Interviewer: The target is a DUF4440 domain-containing protein with this sequence: MREDATCHPTSITLTSDPAQHPAVFAAAFNSGDPAAVDQVYEPGGVLVPVPGQPVTGEERMQANARIQALGAPIEVRPRHVYVAGDIALLIVDWTIHGPGADGALVHVEGTATDVARRGADGRWRYVIDNPFGVAGGPQ

The starting binder is a nanobody, numbered sequentially along its chain: QLQLVESGGGLVQAGGSLRLSCTASGSVFLQGWFRQGPGKEREFVAYIYVSDSPAYYADSVKGRFTISRDNAKNTLYLQMNSLKSEDTAVYYCAALAIRLRNSYVWGKGTRVTVSS

How does it sit?

Designer: Binder Phe29 lies against Arg66, Ile67 and Leu70 of a target helix, with binder Tyr49 and Asp52 also meeting Arg66. Binder Leu30, Phe34, Phe44 and Tyr47 gather around Val50 in a target loop. The binder stretch from Ile98 to Ser103 follows a target strand, while binder Trp106 rests on target Gly137 and Pro138. All structures and outcomes here are computed predictions, plausible but untested by experiment.

Interviewer: What does Y104I do to the binder?

Designer: Predicted affinity is essentially unchanged, so the starting design remains our baseline. Tyr104 contacts target Pro51 and Phe132, whereas isoleucine reaches only Phe132. A smaller hydrophobic side chain appears sufficient.

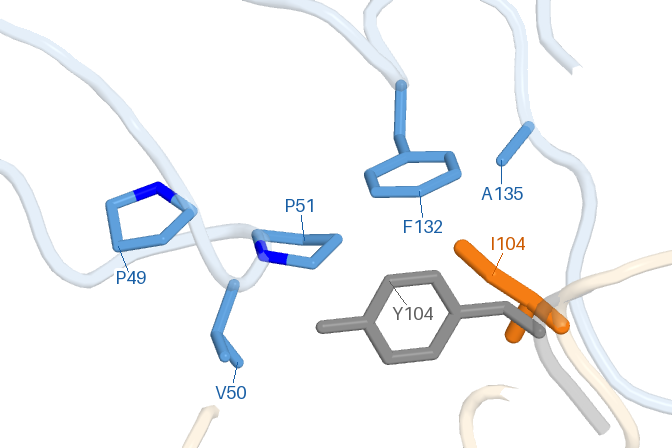
Y104I is shown near target Pro51 and Phe132, with the old side chain gray, the new one orange and target residues blue. Only one of the repeated predictions is pictured each time, with dashes for its possible hydrogen bonds; the description keeps to bonds found in a majority of the models.

Interviewer: What about Y49M?

Designer: It is strongly disfavored by the calculation and is dropped. Tyr49 lies against target Arg66, but the methionine candidate cannot be placed reliably on the target. An aromatic ring may give arginine a flat surface that flexible methionine cannot, though without a dependable structure that is tentative.

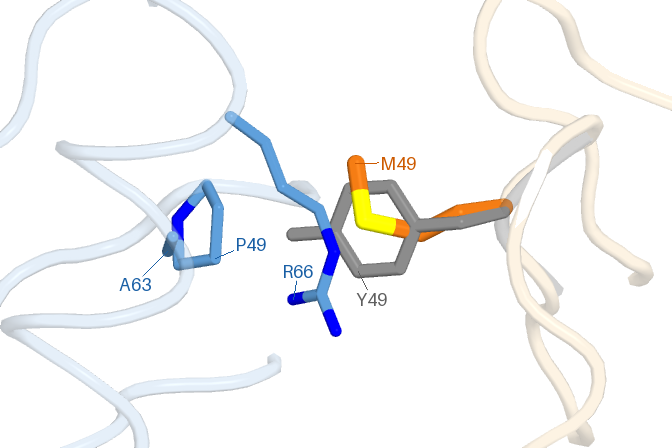
Y49M is overlaid on the earlier design's pose, beside target Pro49, Ala63 and Arg66.

Interviewer: How does R101W fare?

Designer: It comes out level, and Arg101 stays. The arginine forms a salt bridge with target Glu109, while tryptophan only grazes that residue and His107. The charge pair seems to contribute little, as often happens when water competes for both partners.

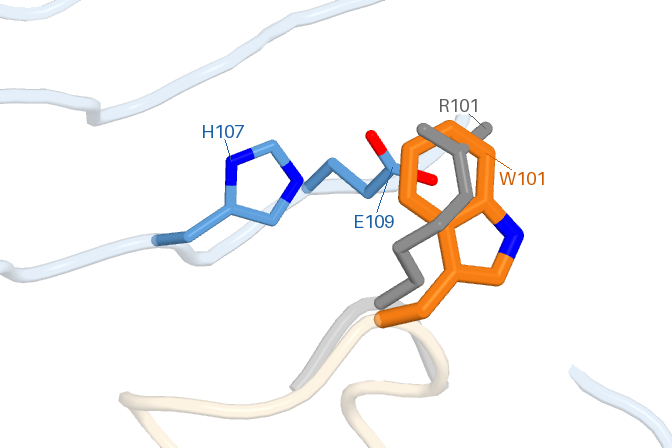
R101W is shown with target His107 and Glu109.

Interviewer: And Y47H?

Designer: This candidate is predicted to bind more weakly, so tyrosine is retained. Tyr47 spans target Val50 and Gln53, but histidine keeps only Val50. The smaller, more polar ring probably covers this loop less well.

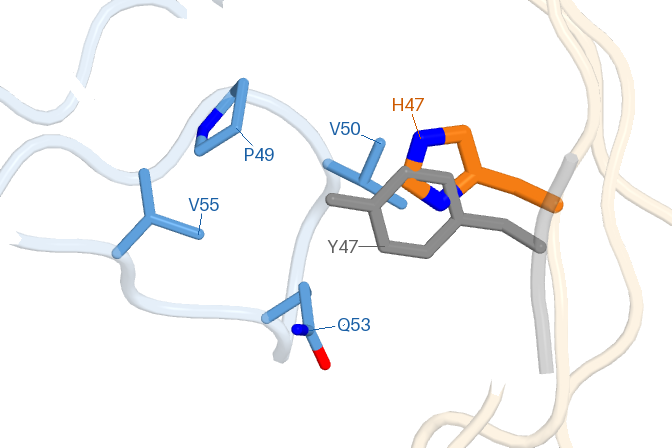
Y47H appears alongside target Pro49, Val50, Gln53 and Val55.

Interviewer: What happens with I98Y?

Designer: The prediction hardly moves, and the baseline stands. Ile98 nestles against target Leu70 and Val108 and makes a backbone-to-backbone hydrogen bond with His107. Tyrosine gives up Val108 but preserves the rest. That hydrogen bond needs no particular side chain, which may explain the tolerance.

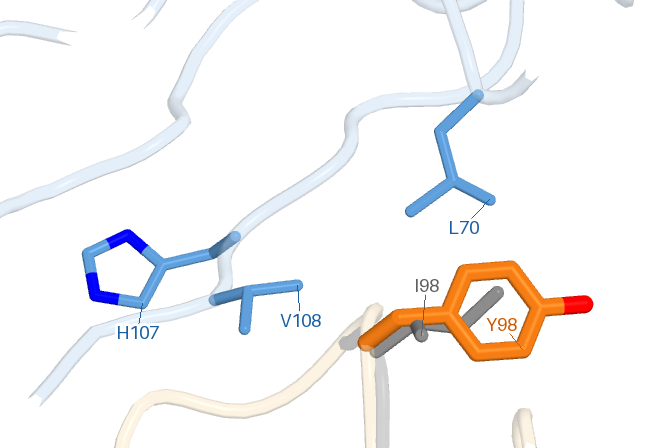
I98Y is drawn with target Leu70, His107 and Val108.

Interviewer: How about F29D?

Designer: Predicted affinity decreases sharply, and Phe29 stays. Its ring covers target Arg66, Ile67 and Leu70, whereas aspartate finds no lasting partner. Even with arginine nearby, a short, charged group is presumably a poor match for this largely hydrophobic patch. New contacts from binder Ile98 to target Val106 and binder Ser103 to target Phe132 do not compensate.

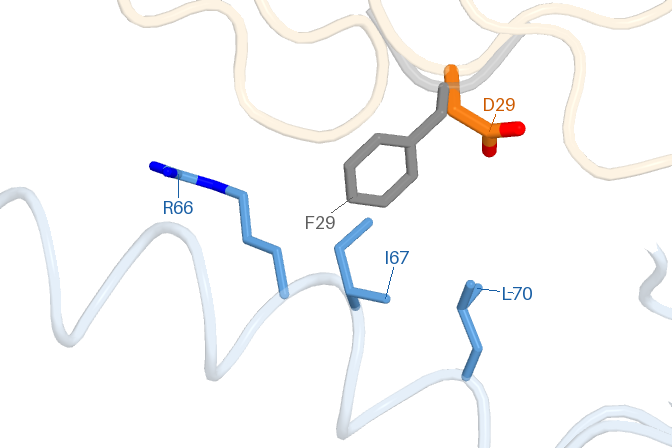
F29D is shown by target Arg66, Ile67 and Leu70.

Interviewer: What does D52P do?

Designer: It ties with the baseline in the calculation and is not adopted. Asp52 forms a salt bridge with target Arg66, while proline makes no consistent target contact. Elsewhere, binder Arg101 settles against target His107. Either the salt bridge is worth little or the new contact offsets its loss.

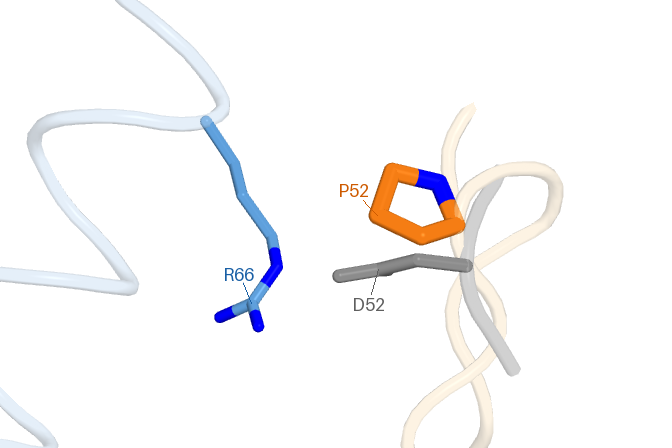
D52P is pictured with target Arg66.

Interviewer: And the mutation L100E?

Designer: It comes out ahead in the prediction and joins the baseline. Leucine and glutamate both merely brush target His107, so local contacts do not explain the gain. Binder Asp52 now also presses against target Arg66, which could reflect an indirect adjustment in fit.

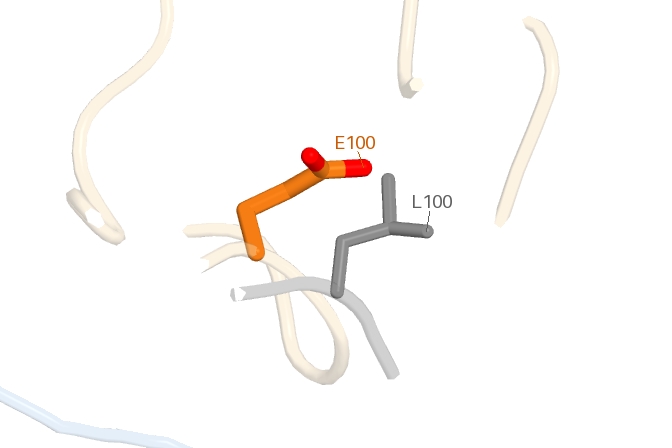
L100E is shown with no target residue close enough to draw.

Interviewer: What comes of Y56F?

Designer: Predicted binding is about the same, so Tyr56 remains. In this baseline the tyrosine only skims target Glu59 and Arg66, and phenylalanine skims Glu59 alone. The added packing of binder Asp52 on target Arg66 also disappears, suggesting that neither it nor the tyrosine hydroxyl matters much.

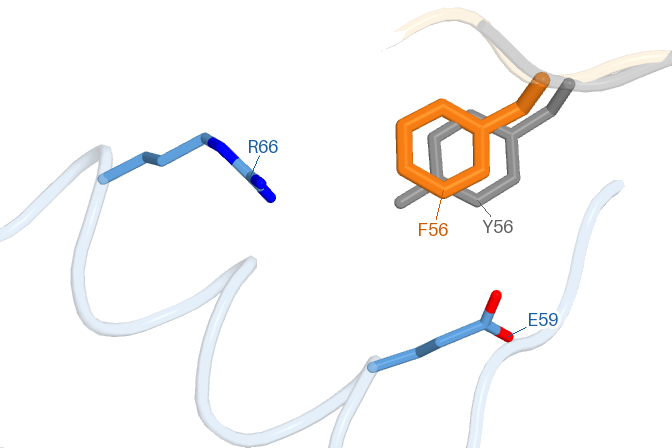
Y56F appears with target Glu59 and Arg66.

Interviewer: What about E100Y?

Designer: The calculation has no clear preference, and Glu100 is kept. Tyrosine, like glutamate, has only a glancing contact with target His107. Since a neutral ring does as well, negative charge is unlikely to explain the advantage over leucine. Perhaps the position prefers a side chain with a polar group.

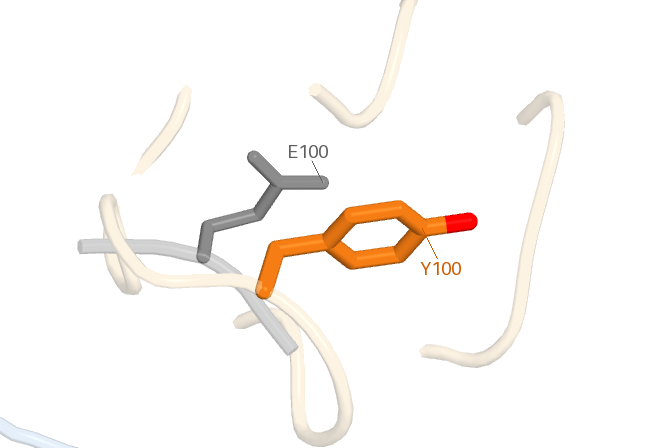
E100Y is pictured without target residues, as none lies near enough.

Interviewer: How does P54E compare?

Designer: Predicted affinity increases, and the mutation is carried forward with L100E. Pro54 scarcely reaches target Arg66, whereas glutamate rests against it. Their opposite charges may help, although no salt bridge is modelled. Binder Leu96 also gains contact with target Val108, so the benefit need not be entirely local.

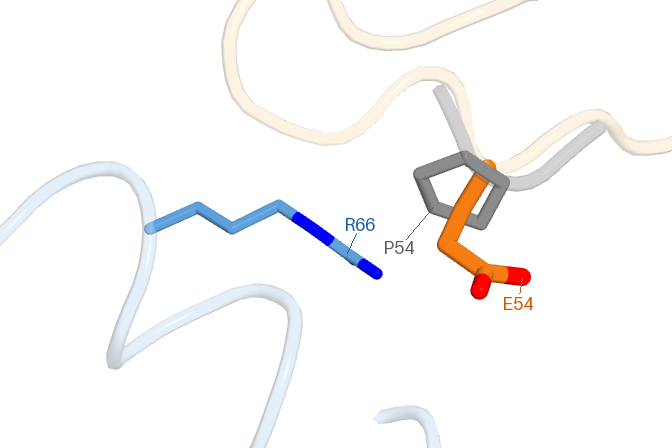
P54E is shown beside target Arg66.

Interviewer: What is the result of L30Y?

Designer: The candidate is predicted to bind more tightly and becomes the baseline. Leu30 contacts target Val50. Tyrosine keeps that contact, extends onto Pro49 and hydrogen-bonds to its backbone, plausibly suiting a loop that offers both nonpolar side chains and a free backbone group. Binder Arg99 and Glu100 also gain backbone hydrogen bonds with target His107, which may contribute.

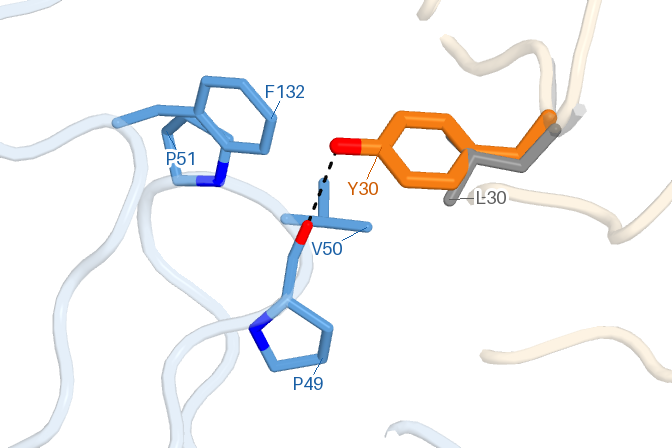
L30Y is drawn among target Pro49, Val50, Pro51 and Phe132.

Interviewer: And F29L?

Designer: Predicted affinity holds steady, leaving Phe29 in place. Leucine covers the same target residues, Arg66, Ile67 and Leu70. Meanwhile binder Arg99 gains a salt bridge with target Asp102, and binder Tyr104 loses contact with target Phe132. Set beside the aspartate result, this suggests that position 29 needs hydrophobic bulk, aromatic or otherwise.

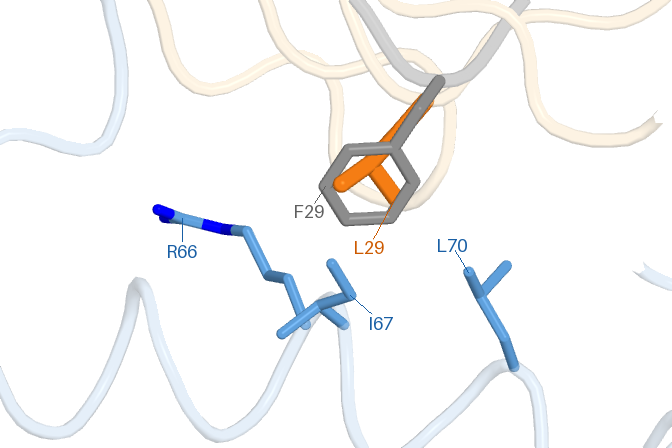
F29L appears against target Arg66, Ile67 and Leu70.

Interviewer: What does N102K change?

Designer: It makes no appreciable difference to the prediction and is left out. Asn102 is only marginally in contact with target Glu109, and lysine finds no stable partner despite its complementary charge. The backbone hydrogen bond between binder Glu100 and target His107 is lost without evident cost.

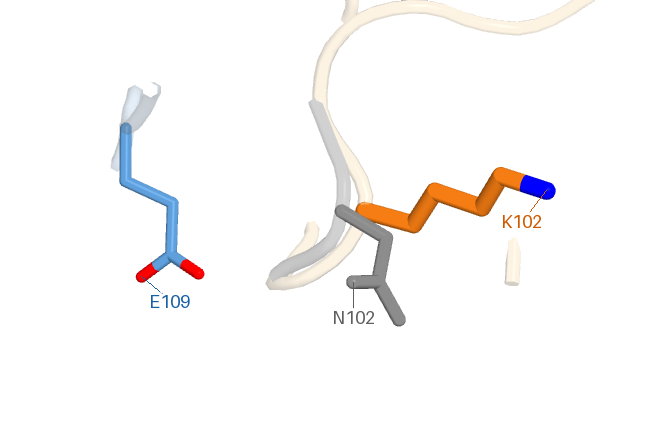
N102K is shown with target Glu109.

Interviewer: How does I98Q fare?

Designer: It is on a par with the baseline in the prediction, so Ile98 stays. Glutamine loses the packing against target Leu70 and Val108 but retains the backbone bond to His107. As with tyrosine, the backbone seems to matter more than the side chain, though a regained salt bridge between binder Arg101 and target Glu109 could mask a loss.

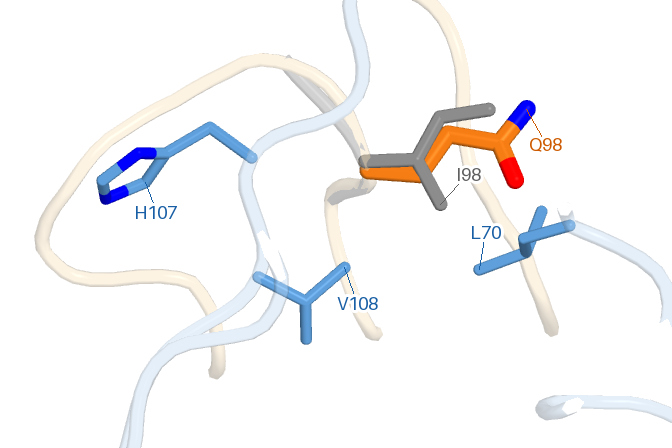
I98Q is pictured with target Leu70, His107 and Val108.

Interviewer: Which candidate ranks highest overall?

Designer: The one carrying L30Y+P54E+L100E, which comes out far ahead of the start in the prediction and has a confidently modelled interface. Its sequence is: QLQLVESGGGLVQAGGSLRLSCTASGSVFYQGWFRQGPGKEREFVAYIYVSDSEAYYADSVKGRFTISRDNAKNTLYLQMNSLKSEDTAVYYCAALAIRERNSYVWGKGTRVTVSS

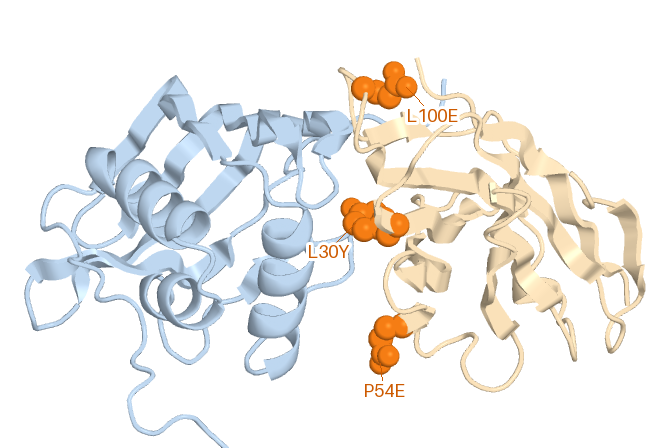
The whole complex shows the target in pale blue and the binder in pale orange, with the L30Y+P54E+L100E side chains as orange spheres.

Interviewer: So what does this target want from a binder?

Designer: At the target helix, the predictions favor a substantial hydrophobic side chain at binder position 29, either phenylalanine or leucine, and binder Tyr49 against target Arg66. At the target loop from Pro49 to Gln53, they favor tyrosines at binder positions 30 and 47. Binder Phe34 and Phe44 also line that loop, and binder Trp106 meets target Gly136 through Pro138, but no mutation tests these.

Along the target strand around His107, backbone hydrogen bonding appears to allow varied side chains, with binder position 98 accepting isoleucine, tyrosine or glutamine. Glutamate is favored over leucine at binder position 100, where tyrosine does about as well. It is also favored over proline at 54, although its contact with target Arg66 is not a firm feature of the final model. Binder positions 52, 56, 101, 102 and 104 each tolerate the replacement tried, even where a salt bridge is lost.

The predictions argue against giving up coverage of the helix and the Val50 loop, so the binder choices to avoid are aspartate at 29, methionine at 49 and, less severely, histidine at 47.